The target is a DUF2507 domain-containing protein from Alkalibacterium, and the sequence used may represent one domain of it. Its binding site is a largely helical, leucine-rich surface bordered by polar and charged residues. The binder is a helical minibinder of 81 residues. All structures, and every gain, loss or tie described here, come from computation rather than measurement.

Target sequence: MQSDNQSTDPLKSISLLRDYLLPNLLKEDEKEILYWAGKELARSNTFDSLEELTEQMTTIFLGELIQVKSTKNTMVYDWSGPLVSHRLTTKTAPSFSLEAGFLAEGYQQITGTYTEATYELDFKKSRVTILLQSDHHVSLNEN

Starting binder sequence: DREVDEAVDAFYELLEEGDEEFVEEIVDYVEELDSDSLLKAIKRFPEVFSSLSKENPYIGEEYKVVLPVAFSYLLEKRRRR

Predicted complex (target, then binder):
Amino acid sequence: MQSDNQSTDPLKSISLLRDYLLPNLLKEDEKEILYWAGKELARSNTFDSLEELTEQMTTIFLGELIQVKSTKNTMVYDWSGPLVSHRLTTKTAPSFSLEAGFLAEGYQQITGTYTEATYELDFKKSRVTILLQSDHHVSLNEN
Amino acid sequence: DREVDEAVDAFYELLEEGDEEFVEEIVDYVEELDSDSLLKAIKRFPEVFSSLSKENPYIGEEYKVVLPVAFSYLLEKRRRR
């Protein structure tokens, strides 16, 4: 991650975009629109493995993605880092729908299983928990 | 086209030295753009962000997708007014 001397200015610029500009443009539809935009961003990329998806996620959104729990139909990740912490301290309810949509679409590409994501903010631990929910009864591949 | 160039320049300034108050000015300006101007701005954002990324290594490539999507949403919302 960035050094302490370098992180404040770039974090402010990114937060101005994510936490002030976009919410004021998109208003009540921010979460839905950003979720879709995250999926579109993931569709412009290719992912051959969960390791590659994790690497792309950390590079694009400037954070750290750690797998916490995996079951047949769910995957839980913790998302953290200096940018995440900055955004959680400067805004009461920052949106992570963009990250959630990106991760859901990327996970869906790799597994071939319909996947959606939700997230919860953890202000006390300065991180975001992202829950991926898959449905194995929905086929994305035909033949 | 001058209005599109001014919006693009304001966005540049926001990323370099802006604050929360400046965001409000940009939002007001963008909301005053007509549909044709907004569409032109959407088409120019990839070039703007390529330039910004060179000058500001912290600006992520995701905004090449996110801002056109946001502006397309605003355009669609205006057609329903």
């Amino acid at each position: 991650m960035q050094s302490d001397n370098q992180s404040t200015d770039p974090l402010k610029s990114i937060s101005l975009l994510r936490d002030y500009l976009l919410p004021n443009l998109l208003k009540e539809d921010e979460k839905e629109i950003l979720y879709w935009a995250g999926k579109e961003l993931a569709r412009s990329n290719t992912f051959d493995s969960l390791e590659e998806l994790t690497e792309q996620m950390t590079t694009i959104f400037l954070g750290e993605l750690i797998q916490v729990k995996s079951t047949k139909n769910t995957m839980v990740y913790d998302w953290s880092g200096p940018l995440v912490s900055h955004r959680l301290t400067t805004k009461t309810a920052p949106s992570f729908s963009l990250e959630a949509g990106f991760l859901a679409e990327g996970y869906q590409q790799i597994t071939g299983t319909y996947t959606e994501a939700t997230y919860e903010l953890d202000f006390k631990k300065s991180r975001v928990t992202i829950l991926l929910q898959s449905d194995h009864h929905v086929s994305l591949n035909e033949n | 086209d001058r209005e599109v160039d001014e919006a693009v320049d304001a966005f540049y300034e926001l990323l370099e030295e802006g604050d929360e108050e400046f965001v409000e000015e940009i939002v007001d300006y963008v909301e005053e753009l007509d549909s044709d101007s907004l569409l032109k701005a959407i088409k120019r954002f990839p070039e703007v962000f390529s330039s910004l990324s060179k000058e500001n290594p912290y600006i992520g490539e995701e905004y090449k997708v996110v801002l056109p999507v946001a502006f397309s949403y605003l355009l669609e919302k205006r057609r329903r007014r």

## Variant 1: L67Q

L67Q is expected to hurt relative to the starting design. Binder Leu67, in helix 4, only grazes target Leu21 and Leu22, yet with glutamine no reliable complex is predicted. A polar amide may be poorly tolerated beside these leucines, or may disturb the binder's own packing.

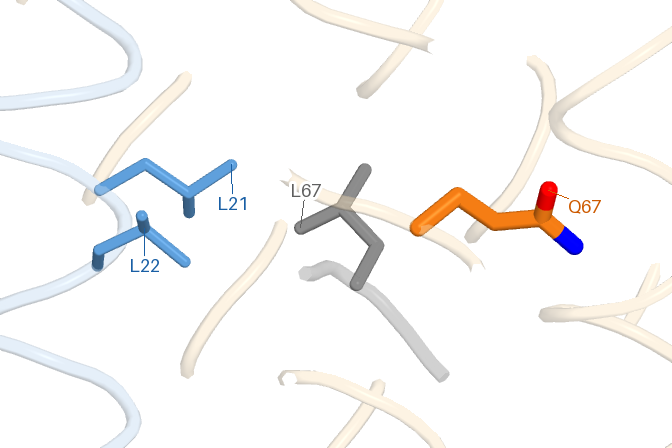
L67Q near target Leu21 and Leu22, with the old side chain in gray, the new one in orange and target residues in blue. In every panel, a dashed line is a polar contact in that particular model; the text counts only contacts that most of the models share.

## Variant 2: G18S+D19L

G18S+D19L is computed to be neutral. Both binder loop residues originally brush target Lys12 and Leu16. The new leucine packs against Leu16, but the serine finds no stable partner, and binder Glu20 loses its packing on target Tyr20. These changes may offset each other, and neither mutation is kept.

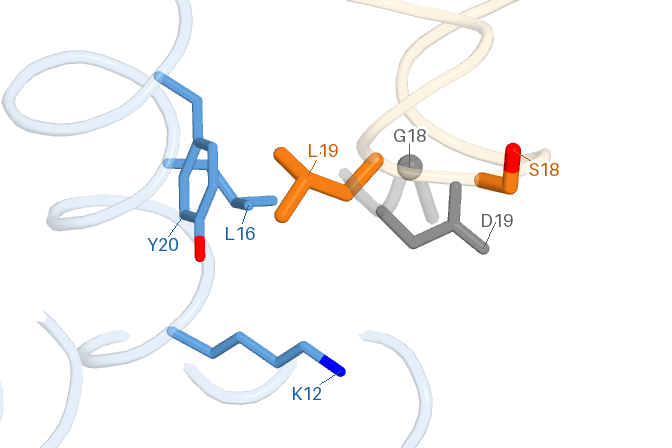
G18S+D19L with target Lys12, Leu16 and Tyr20.

## Variant 3: V23D+L74M

V23D+L74M is expected to hurt greatly. Binder Val23 in helix 2 rests on target Tyr20 and Leu21, and binder Leu74 in helix 4 on target Leu25. The variant cannot be placed on the target with confidence. Burying a carboxylate against nonpolar side chains is the likelier cause, although the methionine's effect is not isolated.

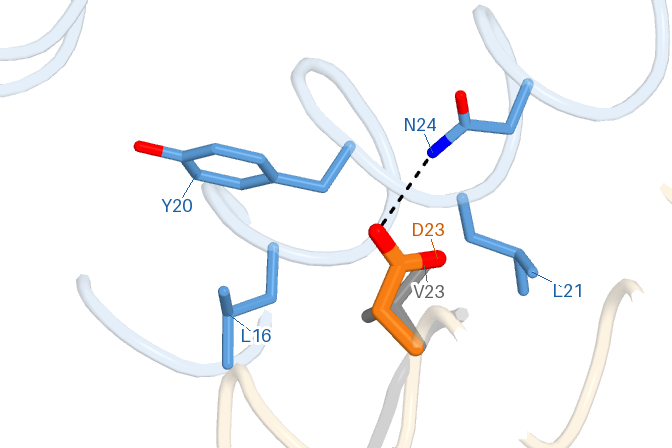
V23D beside target Leu16, Tyr20, Leu21 and Asn24.

## Variant 4: A7V+Y58F

A7V+Y58F is computed to be favorable and becomes the best design so far. Binder position 7, in helix 1, makes no stable target contact with either side chain. At loop position 58, tyrosine packs on target Pro10, whereas phenylalanine packs on target Leu62. Binder Glu62 also loses contact with target Ile60. Removing the hydroxyl may suit the nonpolar surroundings, but the gain belongs to the pair.

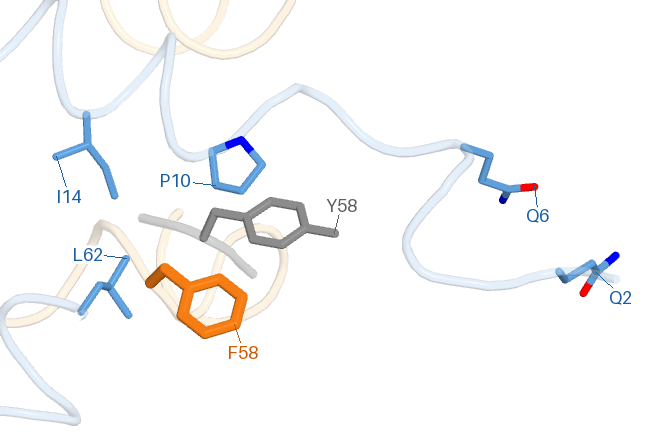
Y58F among target Gln2, Gln6, Pro10, Ile14 and Leu62.

## Variant 5: L14H+V65I

L14H+V65I is expected to hurt. In binder helix 1, Leu14 packs on target Leu16, which the more polar histidine only skims. In helix 4, Val65 contacts target Glu40 and Leu41, while the larger isoleucine retains only Leu41. Binder Phe58 also leaves target Leu62. Poorer packing at either mutated position could explain the decline.

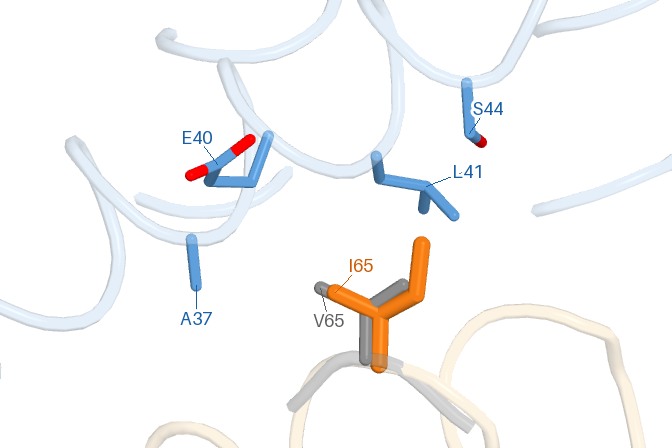
V65I facing target Ala37, Glu40, Leu41 and Ser44.

## Variant 6: Y73H

Y73H is expected to help, and it is carried forward. Binder Tyr73, in helix 4, hydrogen-bonds to target Asp29 and packs against Leu26, Asp29 and Ile33. Histidine keeps these interactions except the one with Leu26, and binder Glu62 gains packing on target Leu41 and Ile60. The smaller ring may let the helix settle more closely while still supplying a partner for the aspartate.

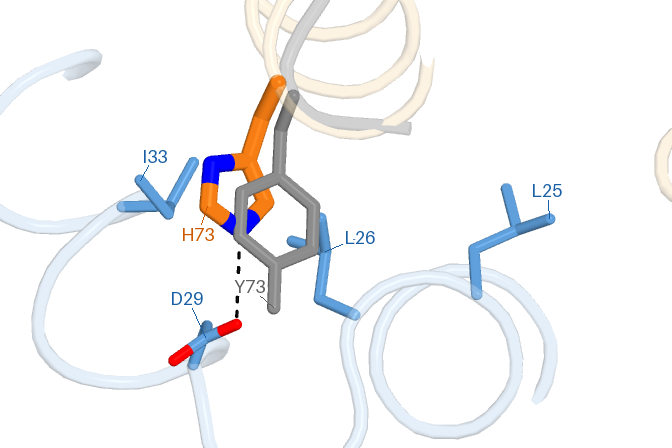
Y73H with target Leu25, Leu26, Asp29 and Ile33.

## Variant 7: F11A

F11A is computed to be strongly unfavorable. Binder Phe11, in helix 1, covers target Leu17 and Leu21, and alanine holds neither. Binder Ile26 also loses Leu21, although binder His73 gains contact with target Leu26. Removing the ring probably leaves a gap in the hydrophobic center of the interface.

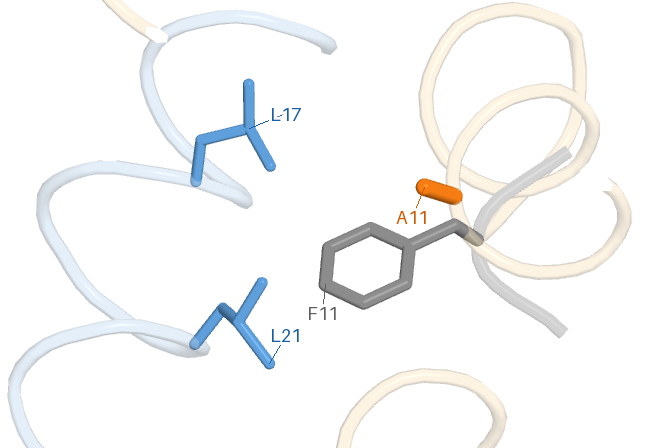
F11A opposite target Leu17 and Leu21.

## Variant 8: E20D

For E20D, no appreciable change is expected. Binder Glu20, in helix 2, hydrogen-bonds to and packs on target Tyr20, whereas the shorter aspartate just brushes target Leu16. Binder Phe11 also loses target Leu17. The hydrogen bond appears dispensable, perhaps because water can replace it. Glutamate is retained.

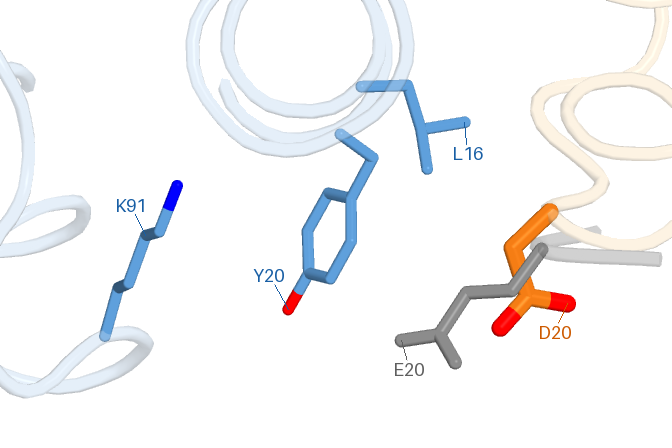
E20D near target Leu16, Tyr20 and Lys91.

## Variant 9: E16A

E16A is computed to make little difference. Binder Glu16, in helix 1, has only glancing contact with target Gln6 and Ser7, and alanine keeps a faint touch on Ser7. The charged side chain seems to contribute little, and the best design so far is unchanged.

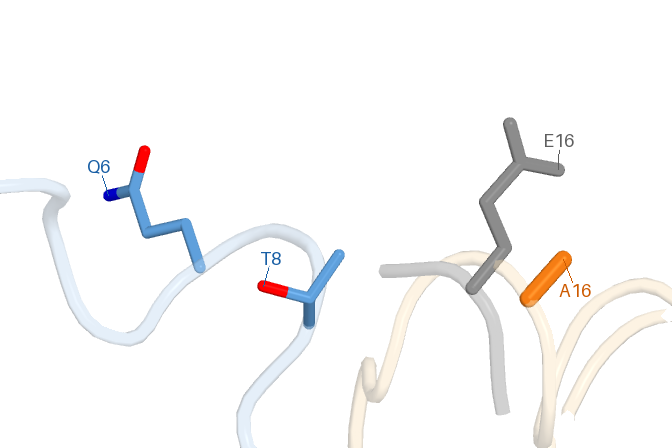
E16A near target Gln6 and Thr8.

## Variant 10: E16A+N56L

E16A+N56L is computed to be favorable, and both mutations are kept. Binder Ala16 has no lasting target contact, nor does loop position 56 before or after mutation. Binder Leu14 gains target Leu21, while binder Phe11, Glu20 and Val66 lose target Leu17, Tyr20 and Leu22, respectively. These contacts do not explain the gain. Because E16A alone is neutral, N56L is implicated, either by itself or together with the alanine.

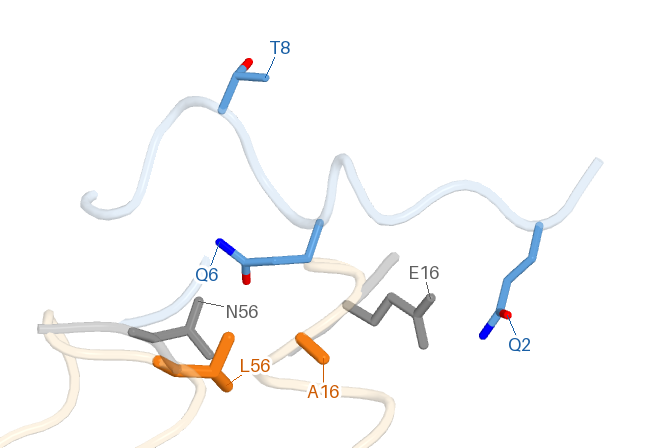
E16A+N56L with target Gln2, Gln6 and Thr8.

## Variant 11: I26G

I26G is expected to hurt substantially. Binder Ile26, in helix 2, packs against target Leu21, and glycine has no side chain to maintain that contact. Glycine also tends to destabilize helices, so the cost may combine a cavity at the interface with a less stable binder.

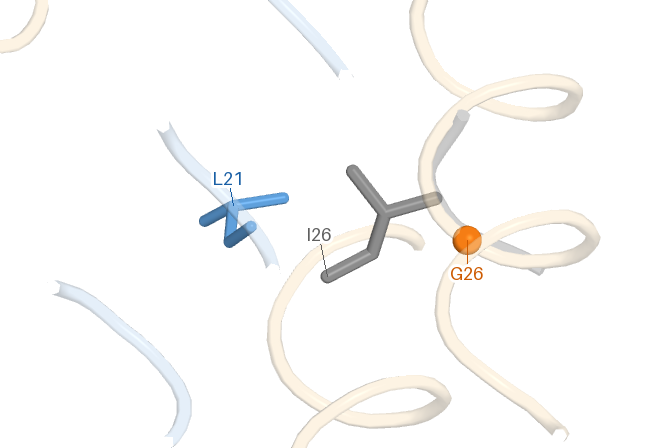
I26G next to target Leu21.

## Variant 12: G18S

G18S is expected to help and joins the best design so far. Binder Gly18 makes a backbone hydrogen bond to target Lys12. Serine preserves it, adds hydrogen bonds to target Ser13 and the backbone of Asp9, and packs against Thr8, Asp9 and Lys12. Binder Leu14 and Val27 lose target Leu21 and Asn24, respectively.

A small hydroxyl side chain appears well suited to this polar edge. The same serine makes no stable contact in variant 2, so its benefit probably depends on keeping binder Asp19 or on the mutations adopted since.

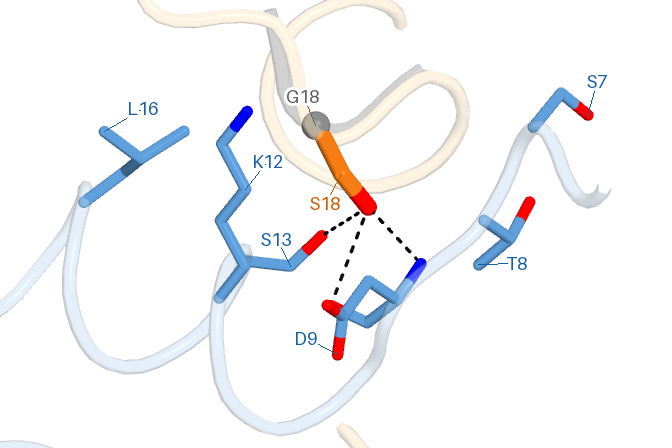
G18S among target Ser7, Thr8, Asp9, Lys12, Ser13 and Leu16.

## Variant 13: F58Q

F58Q is computed to be highly unfavorable. In the best design so far, binder Phe58 lies against target Thr8, Pro10, Ser13 and Ile14, whereas glutamine contacts only target Leu62. Binder Leu15, Ala16 and Ser18 also lose contacts with target Ser13, Thr8 and Asp9, respectively. The ring probably holds this part of the target against the binder in a way a flexible amide cannot.

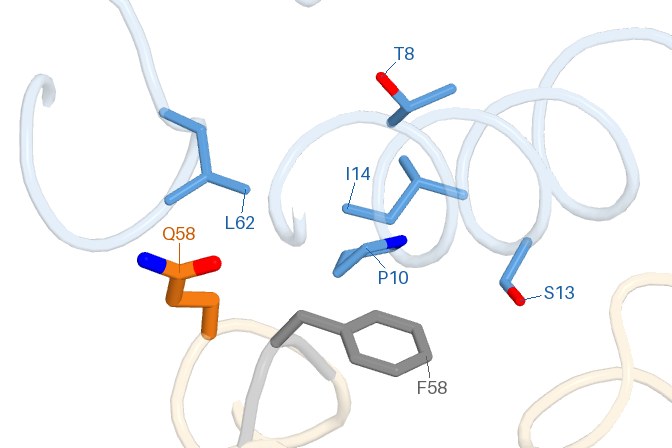
F58Q with target Thr8, Pro10, Ser13, Ile14 and Leu62.

## Variant 14: V30I+S72D

V30I+S72D is expected to hurt severely. Binder position 30, in helix 2, packs on target Leu25 with either side chain, and position 72, in helix 4, has no stable target contact with either. Elsewhere, binder Ala16 and Ser18 lose contacts with target Thr8 and Asp9, while binder Val27 gains target Asn24 and binder Glu31 forms a salt bridge with target Lys27. Extra bulk or the new charge may shift the helices, but the contacts do not identify the cause.

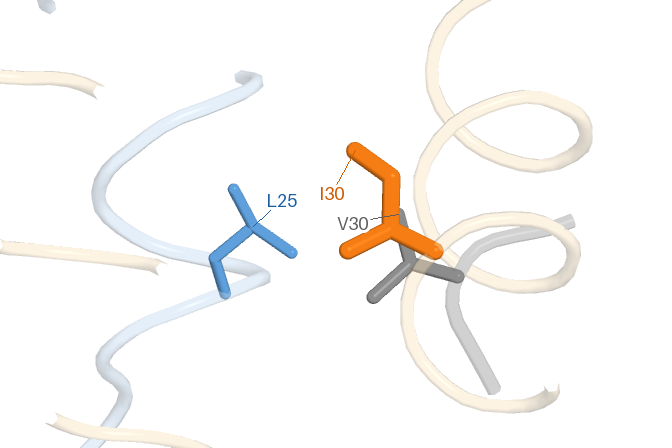
V30I against target Leu25.

## Variant 15: A16P+F58Q

A16P+F58Q is computed to be very unfavorable. The backbone hydrogen bond at binder position 16 moves from target Thr8 to Ser13, and Gln58 trades the phenylalanine's contacts for target Ile60 and Leu62. Binder Leu14 and Leu15 lose packing on the target, while binder Glu20 and Val27 gain some. Proline could distort helix 1, but F58Q alone already carries a large penalty, so the proline's share is unknown.

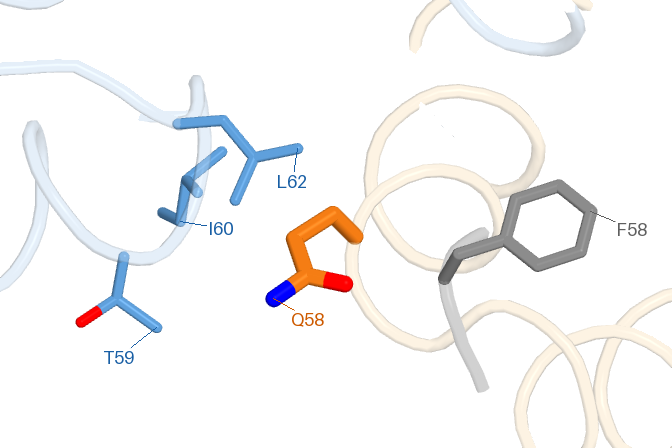
F58Q near target Thr59, Ile60 and Leu62, with the old binder superposed on the new pose.

## Variant 16: E17N

E17N is expected neither to help nor to hurt. Binder Glu17, in helix 1, grazes target Ser7, and asparagine grazes Ser7 and Thr8. Binder Val23 loses target Leu21 without evident cost. This peripheral position seems to accept either polar side chain, and the mutation is not adopted.

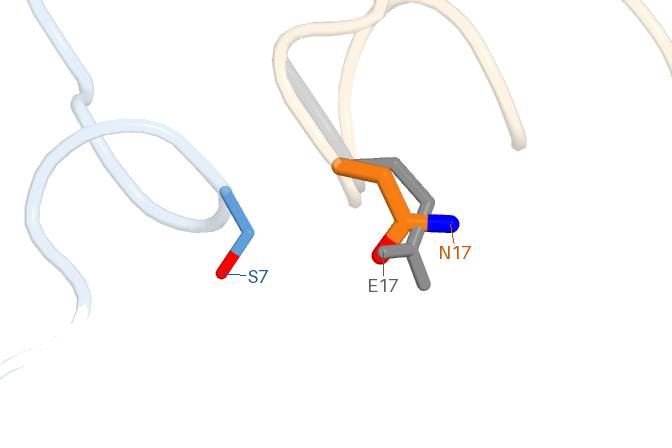
E17N beside target Ser7.

## Variant 17: V8A+L75I

V8A+L75I is computed to be unfavorable. Neither binder position, in helices 1 and 4 respectively, holds a target contact before or after mutation. However, binder Phe71 and Leu74 both lose their packing on target Leu25. The effect is probably indirect, with a smaller or differently branched side chain changing how helix 4 is supported.

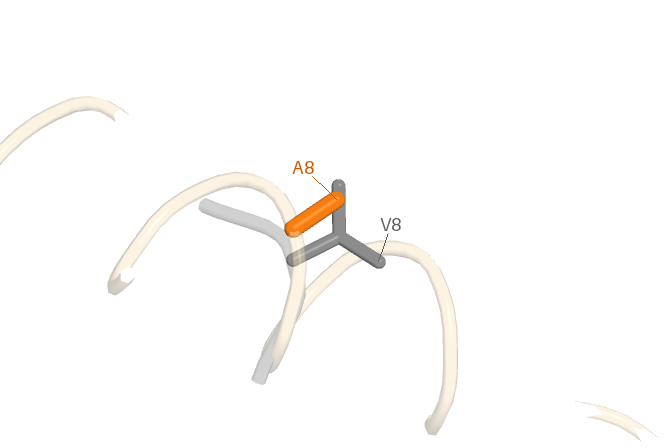
V8A, with no target residue close enough to be drawn.

## Variant 18: E20A

The computed effect of E20A is neutral. Binder Glu20 now forms a salt bridge with target Lys12 and packs on Leu16, whereas alanine keeps only a light touch on Leu16. Together with E20D, this suggests that the glutamate's polar interactions add little. The best design so far stands.

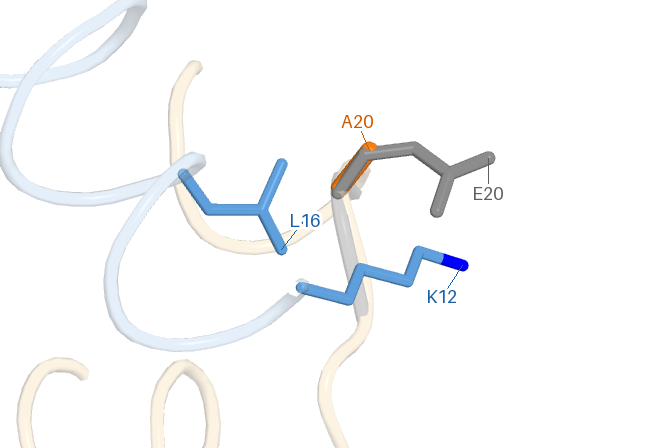
E20A with target Lys12 and Leu16.

## Variant 19: F11A

F11A is expected to hurt badly in this background, as in variant 7. Binder Phe11 packs on target Leu21, and alanine makes no stable contact. Binder Leu14 loses target Leu16, and binder Ser18 loses its hydrogen bond and packing with target Asp9. Binder Val27 and Glu31 gain contacts with target Asn24 and Lys27, but these do not compensate. The ring appears to anchor the surrounding interface.

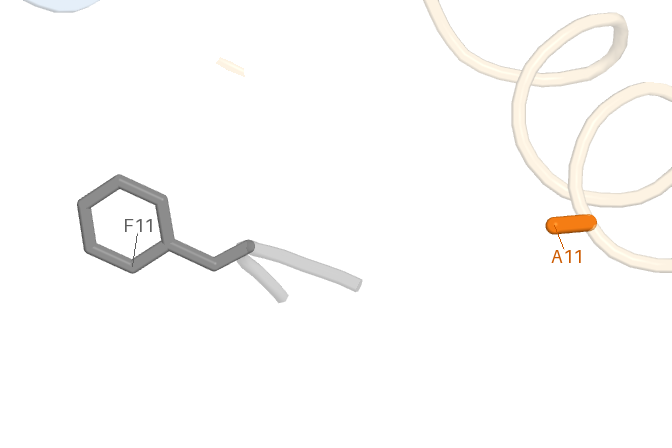
F11A with the old binder superposed on the new pose and no target residue near enough to be drawn.

## The final design

The best design overall is variant 12, which carries A7V+E16A+G18S+N56L+Y58F+Y73H. It is computed to be far more favorable than the starting design, and its interface is predicted with confidence.

Final binder sequence: DREVDEVVDAFYELLAESDEEFVEEIVDYVEELDSDSLLKAIKRFPEVFSSLSKELPFIGEEYKVVLPVAFSHLLEKRRRR

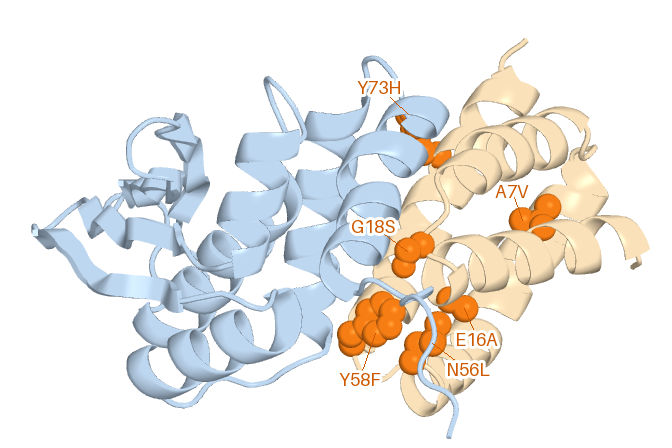
The final complex, with the target in pale blue, the binder in pale orange and side chains that differ from the start as orange spheres.

## What the target asks of a binder

The predictions favor close hydrophobic coverage of the target's leucines. Target Leu21 is covered by binder Phe11, Val23 and Ile26, with the clearest evidence for a large ring at position 11 and a substantial nonpolar side chain at 26. Binder Val30, Phe71 and Leu74 meet target Leu25, and binder Val65, Val66, Val69 and Ala70 extend the packing to target Leu41, Leu98, Ala37 and Leu26, respectively. Binder position 58 favors phenylalanine against target Pro10 and Ile14.

At the edges, the predictions favor compact hydrogen-bonding side chains: binder Ser18 beside target Asp9, Lys12 and Ser13, and binder His73 against target Asp29. Binder Lys77 forms salt bridges with target Glu28 and Asp29, although its importance is untested. Binder positions 17 and 20 tolerate the substitutions tried.

The changes to avoid are truncating binder Phe11 or Ile26, placing glutamine at 58 or 67 and, probably, burying a charge at 23. Even conservative changes and those away from the interface warrant care, since they occur in variants with poorer predictions.